The starting design is an 84-residue helical minibinder that rests its first and fourth helices against a two-component response regulator from Cytophaga hutchinsonii.

Target: MADTRKIDSVLLIDDDDIVNFLNTTIIRMTHRVEEIQSVTSGNAAINKLNELYAAGRWPSIICIDINMPGINGWELIDLFKQHFQPMKNKSIVCLLSSSLDPRDQAKAEASDWVDYYVSKPLTANALNNLYNKVLN

Starting binder: MPEDKIERAFRLLRKLFASFFDEDVADEFVSLVYEIFKARRKKGKTKDPYERFEKFLDGMDPESRELAREFAEDLLEFLEKKFQ

The two are predicted to dock like this:
Amino acid sequence: MADTRKIDSVLLIDDDDIVNFLNTTIIRMTHRVEEIQSVTSGNAAINKLNELYAAGRWPSIICIDINMPGINGWELIDLFKQHFQPMKNKSIVCLLSSSLDPRDQAKAEASDWVDYYVSKPLTANALNNLYNKVLN
Amino acid sequence: MPEDKIERAFRLLRKLFASFFDEDVADEFVSLVYEIFKARRKKGKTKDPYERFEKFLDGMDPESRELAREFAEDLLEFLEKKFQ
């Protein structure tokens, strides 16, 4: 219940900086995460992940908005498969959507690169599930 | 445009705050924060939304009060910078 163990880092990927702000704020208020970073595009996400990979700071949790212009969340998952295969299962990957679509739910359940599919913004319950999954 | 984005921000805030508290509390919190935001944008010197917000906070337990206050302050600062 009152688990005080810290999560090393979270990467938030959403083209909406308001959503990134709200998610960052709630995560910060849990006092459970050491580092929170956000980017606003799929291209920026790839650049950030390359940087983190080279620095040995791969994120513990990656939260991805499905509906981004340009590279959407599913296309970003495909890029993860292509470029970061060694990091498979090194992050808990959570897909976020403003409206939960059964087709996306089914696709997320079928993917071994996606751990959760939840509505945005991240709620207290969703965060607790993510933290528990990282910590087992 | 900006107003559409502001409206969406407060809808998301309501959903988020409701995950910590019941819906009636979340609705009142969001309404009060929105009134403070509007008062700040219009450069009006009114204390009424702030006084109502403090009274609302006084009705909460101390831990919830601290959370709500910090959340509101961070949100207002962010929105004011974004939508000047």

All structures and binding outcomes here are computational estimates, and none has been measured.

The site is a largely hydrophobic helical face of the target, running from I18 to M29, flanked by charged D16, D17 and R28 and by a loop around P121. From binder helix 1, A9, L12, L16 and F20 lie along this face, K15 and S19 reach the loop region, and R8 pairs with target D16. From helix 4, L67, F71, L75 and F78 add nonpolar contacts, while E70 and D74 pair with target R28, and K82 with target D17. Each mutant is compared with the baseline, the best design so far.

Problem: Is S31K predicted to make this a better binder?

Solution: No, it comes out about the same. Position 31 is on binder helix 2, and neither serine nor lysine makes steady contact with the target there.

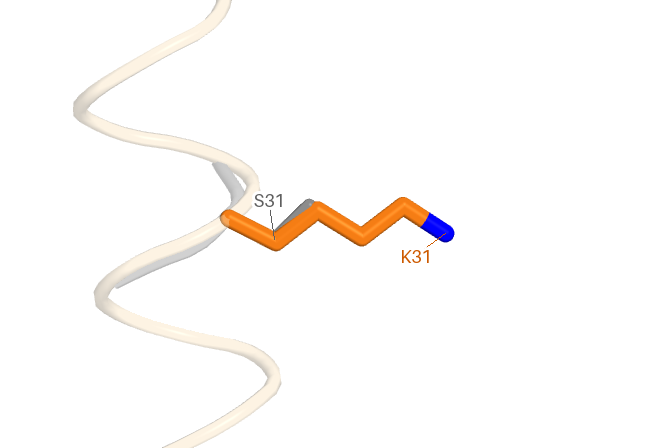
Binder change S31K, with no target residue near enough to draw; close-ups show old side chains in gray, new ones in orange and target residues in blue. The close-ups each come from a single predicted structure, whose polar contacts are dashed; the text goes by what most predictions agree on, which may be fewer bonds.

Problem: Does K5R improve the modelled fit with the target?

Solution: No, predicted binding is essentially unchanged. On helix 1, K5 only grazes target I18. Arginine packs against it and forms salt bridges with target D16 and D17. The charges match, but exposed ion pairs compete with water, which may be why they add little. The baseline keeps K5.

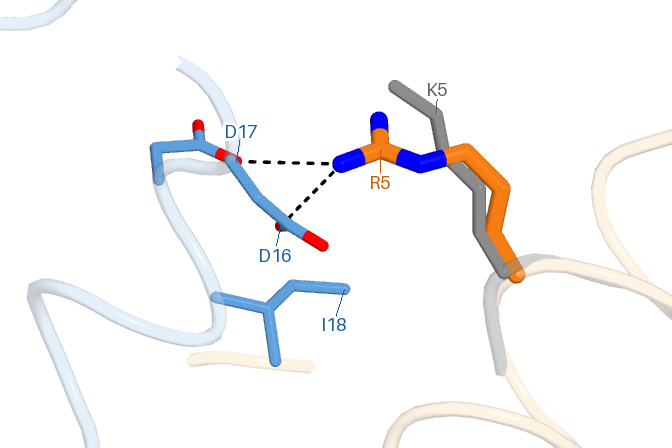
Binder change K5R with target D16, D17 and I18.

Problem: In the prediction, does F71R help or hurt?

Solution: It hurts. F71, on helix 4, covers target T25 and M29, whereas arginine holds only M29. Other binder phenylalanines pick up contacts near M29, but K15 leaves the target loop. A charged group is probably a poor substitute for a ring on this largely nonpolar patch, and F71 stays.

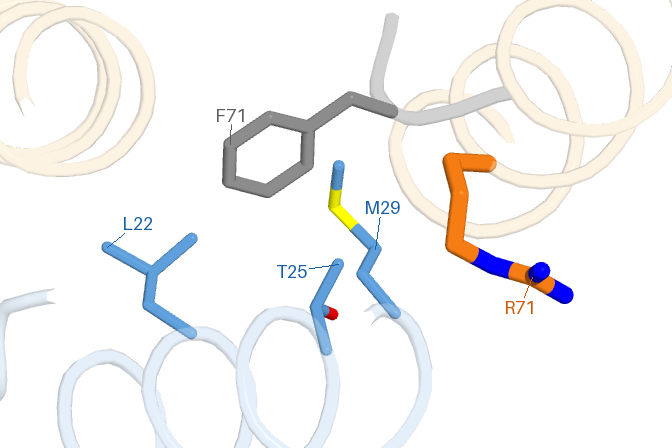
Binder change F71R with target L22, T25 and M29.

Problem: Is the binder expected to bind better with L13N, E70Y, F71L and F78M?

Solution: No, far worse. The mutant has no reliable pose, so its contacts cannot be read. It gives up the F71 and F78 rings, E70's pairing with target R28, and a leucine at the edge of target L22. Lost aromatic packing is a plausible cause, but no single change can be blamed.

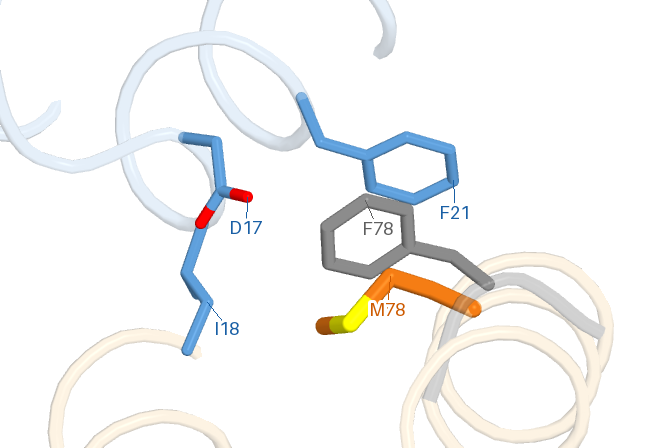
Binder change F78M with target D17, I18 and F21.

Problem: Does the L16A mutant gain or lose predicted affinity?

Solution: It gains. L16, on helix 1, touches target I26; alanine keeps that contact and adds target P121. A smaller side chain may let the helix settle closer. The gain comes even though binder D74 loses its salt bridge to R28 and E70 leaves M29. L16A joins the baseline.

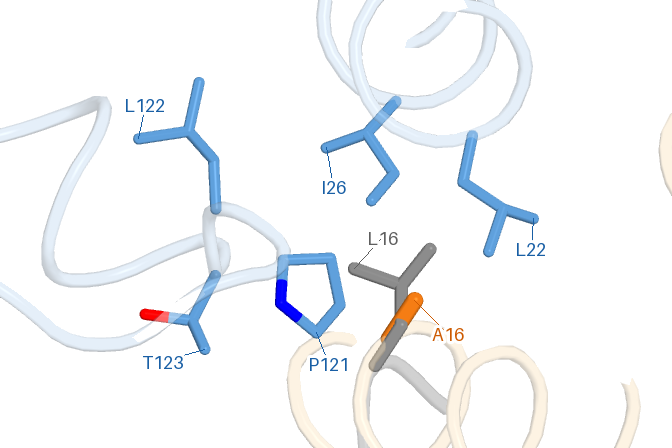
Binder change L16A with target L22, I26, P121, L122 and T123.

Problem: Does A9T make a better binder in the model?

Solution: No, it is hardly different. Either residue on helix 1 packs against target I18, so there seems to be room for a small branched group. Binder F17 gains contact with M29 while K15 lets go of the target loop. A9 remains.

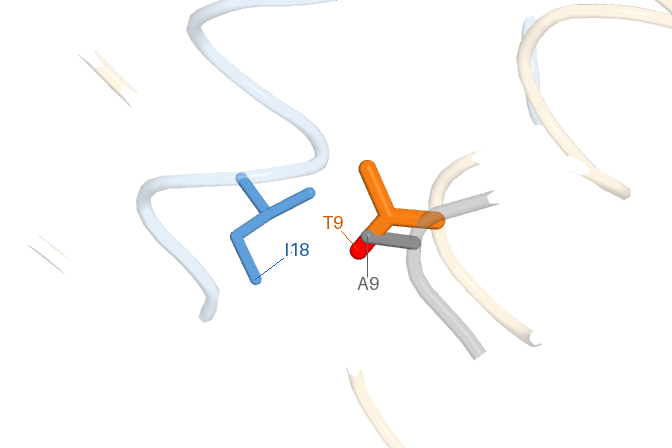
Binder change A9T with target I18.

Problem: Does F78M alone improve the computed interface?

Solution: No, predicted binding worsens. F78, on helix 4, spans target D17, I18 and F21. Methionine keeps F21 but meets T25 and R28 instead of the other two, suggesting a shifted pose. The broad, rigid ring may seat this end of the helix better than a flexible chain does, and it is retained.

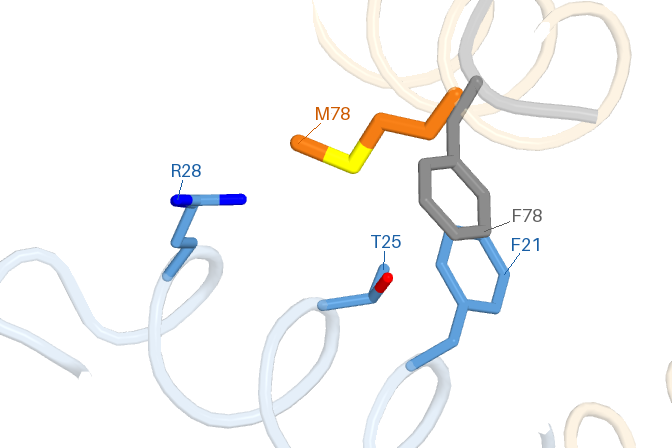
Binder change F78M, the old binder laid onto the new pose, with target F21, T25 and R28.

Problem: Is S19Y expected to help or hurt?

Solution: It hurts. S19, on helix 1, touches target T123 and hydrogen-bonds to the backbone of A124. Tyrosine reaches more widely, to I26, T123, A124 and L127, but loses that bond, and binder K15 loses its own to the K120 backbone. Extra surface apparently fails to repay the lost polar fit. The baseline is unchanged.

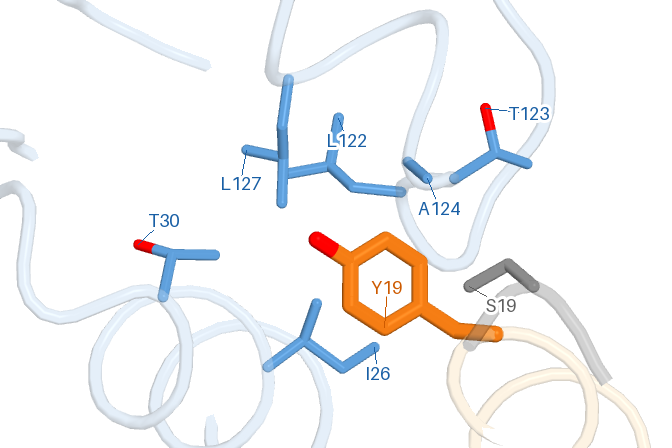
Binder change S19Y with target I26, T123, A124, L127 and neighbours.

Problem: Does the model bind the target better with K5M, E70R, L75A and F83L?

Solution: No, about the same. M5 rests on target I18, while position 83 loses its contact there. Position 70 has no steady partner before or after, and A75 touches target F21 just as leucine does. Gains and losses could be cancelling, and none of these changes is kept.

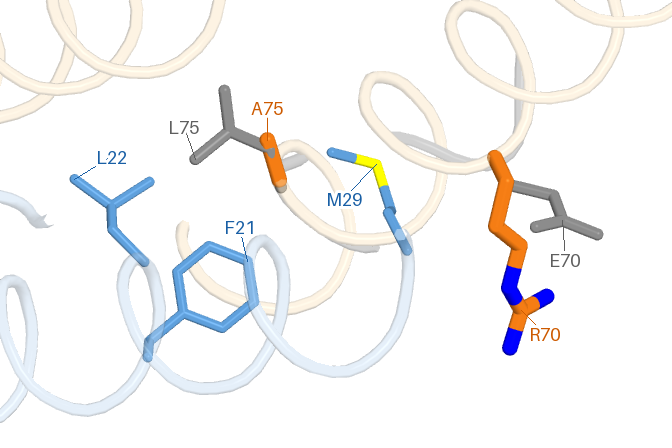
Binder changes L75A and E70R with target F21, L22 and M29.

Problem: With L12W, L13H, E70F and L75E, is affinity predicted to rise or fall?

Solution: It falls sharply. L12 packs on target L22, but tryptophan turns to V19 and P121, leaving L22 to binder H13. F70 finds no steady partner, and E75 puts a negative charge against target F21. Bulk at 12 or charge at 75 could be costly, though this mutant cannot separate them. The set is dropped.

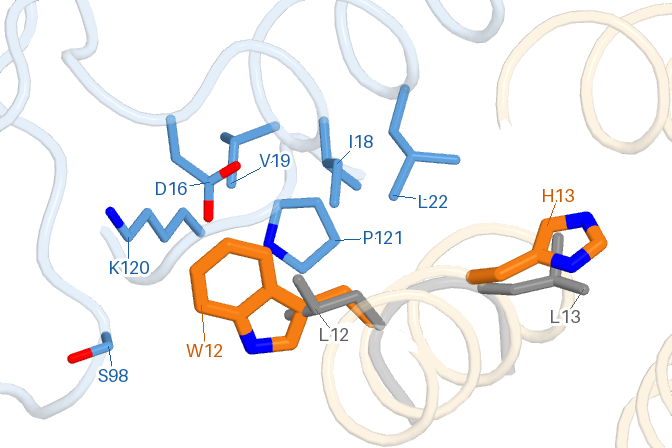
Binder changes L12W and L13H with target V19, L22, P121 and neighbours.

Problem: Do L12R, A16F, F71Y and L75F make a better binder by prediction?

Solution: No, a worse one. R12 trades target L22 for I18 and a salt bridge with D16. F16 moves from I26 to L22 and N23, keeping P121. Y71 exchanges M29 for L22 and I26, and F75 only brushes the target. Binder S19 and K15 lose their backbone hydrogen bonds, so the combined bulk may be levering helix 1 off the loop. The baseline stands.

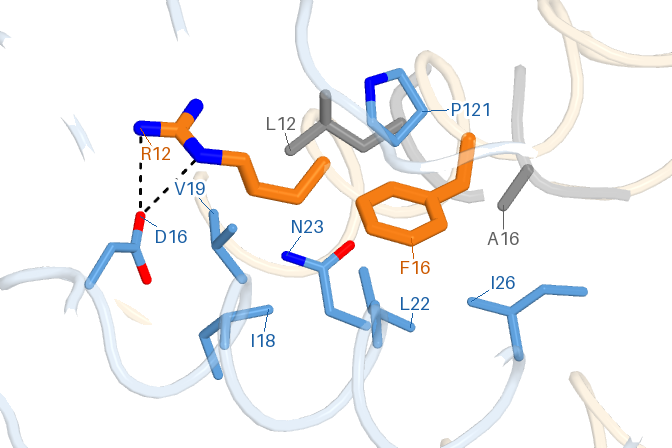
Binder changes A16F and L12R with target D16, I18, L22, N23, P121 and neighbours.

Problem: Does F20P improve the predicted fit?

Solution: No, it worsens greatly, and the model finds no dependable pose. F20 packs on target I26 and A124. Proline removes that ring and lacks the backbone NH that a helix uses, so both packing and the shape of helix 1 may suffer. F20 stays.

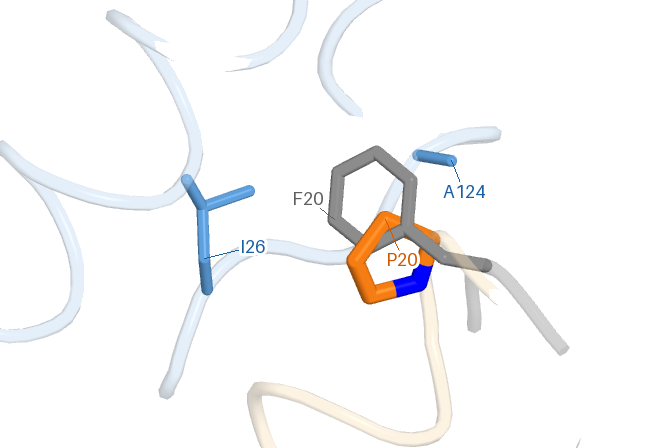
Binder change F20P with target I26 and A124.

Problem: Do K5Q, R8N, L12D and S19Y help or hurt computed binding?

Solution: They hurt a great deal. Q5 has no steady contact, N8 forfeits the salt bridge with target D16, and D12 barely reaches L22. Y19 touches only T123, without the bond to A124. S19Y is already unfavorable alone, and stripping positive charge while adding an acid near the target's aspartates plausibly compounds it. None is carried forward.

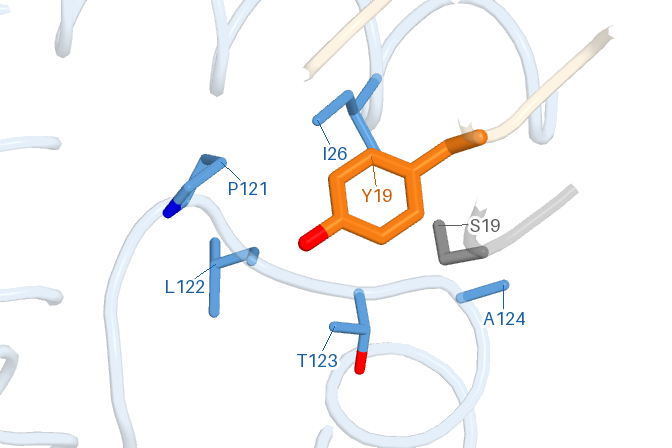
Binder change S19Y with target I26, P121, L122, T123 and A124.

Problem: Is the binder predicted to bind better with L75S?

Solution: Yes, far better. Serine on helix 4 still touches target F21, and binder F20 gains M29. That contact also appears in poorer mutants, so the contacts do not explain the size of the gain. Relief of crowding is possible, but L75A brings no net benefit in its group, so size alone is unproven. L75S enters the baseline.

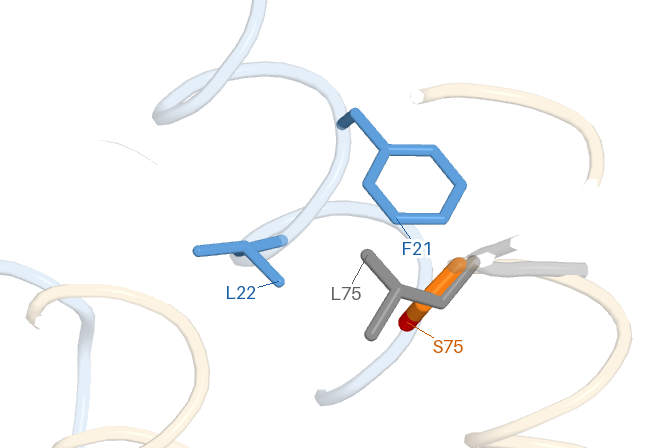
Binder change L75S with target F21 and L22.

Problem: Do K15L, F17I, S19N and L79F gain or lose modelled affinity?

Solution: They gain. L15 keeps target P121 but gives up the hydrogen bond to K120. Serine 19 touches only T123 in this baseline, whereas asparagine also packs on A124 and hydrogen-bonds to the backbones of L122 and A124. I17, like F17, has no steady contact, and F79 just reaches target I18. Binder E70 and D74 regain their salt bridges with R28. The amide's fit to the loop is an attractive explanation, but the credit belongs to the group, and all four are kept.

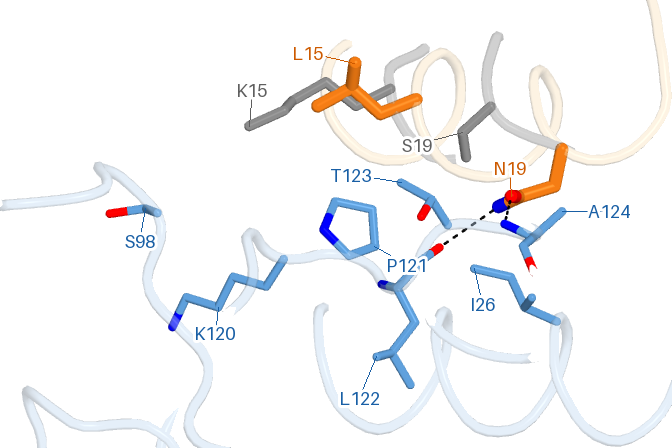
Binder changes S19N and K15L with target K120, P121, L122, T123, A124 and neighbours.

Problem: Is D74A expected to make this a better binder?

Solution: No, it is much the same. On helix 4, alanine keeps the contact with target F21 and loses the salt bridge with R28. That pair seems dispensable, perhaps because binder E70 also engages R28. The baseline keeps D74.

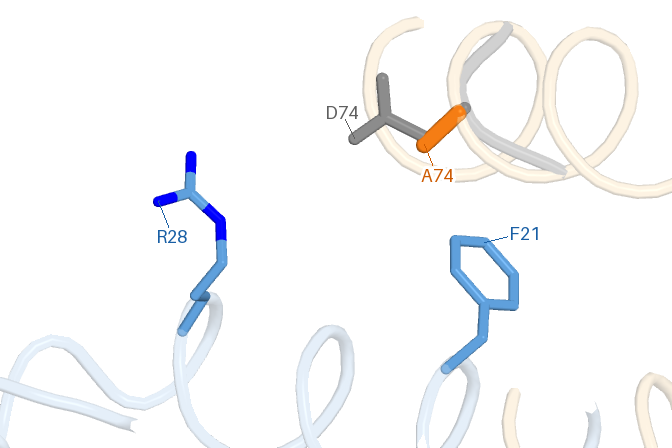
Binder change D74A with target F21 and R28.

The best design carries K15L, L16A, F17I, S19N, L75S and L79F. It is predicted to bind far better than the start, with a confidently modelled interface.

Final binder: MPEDKIERAFRLLRLAIANFFDEDVADEFVSLVYEIFKARRKKGKTKDPYERFEKFLDGMDPESRELAREFAEDSLEFFEKKFQ

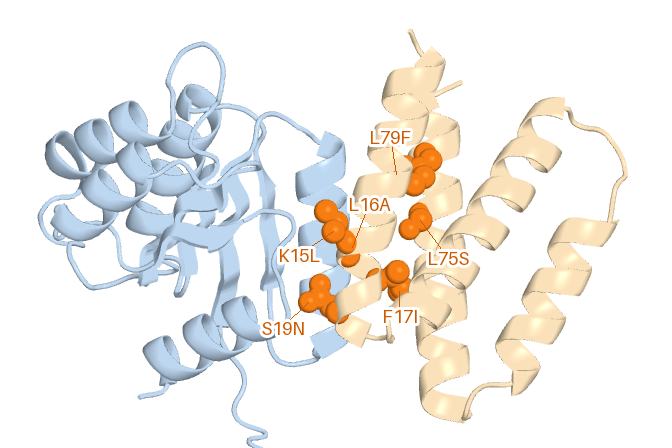
The final complex, with the target in pale blue, the binder in pale orange and side chains that differ from the start as orange spheres.

For this target, the predictions favor phenylalanines at binder positions 20, 71 and 78, covering the helical face from I18 and F21 to I26 and M29. Between them they favor small residues: alanine at 16, facing target L22 and I26, and serine at 75, facing F21. At 19, a compact polar side chain that can bond to the target backbone near A124 appears suitable, with leucine at 15 against P121, though the final pair is tested only in a group.

Around the rim, the best model pairs binder R8 and K82 with target D16 and D17, and E70 and D74 with R28, yet adding salt bridges at 5 or removing the one at 74 changes little. The predictions argue against arginine at 71, methionine at 78, tyrosine at 19 and proline at 20. Less certainly, since the evidence comes from combined changes, they discourage bulk or charge at 12 and 75, and a large ring at 16.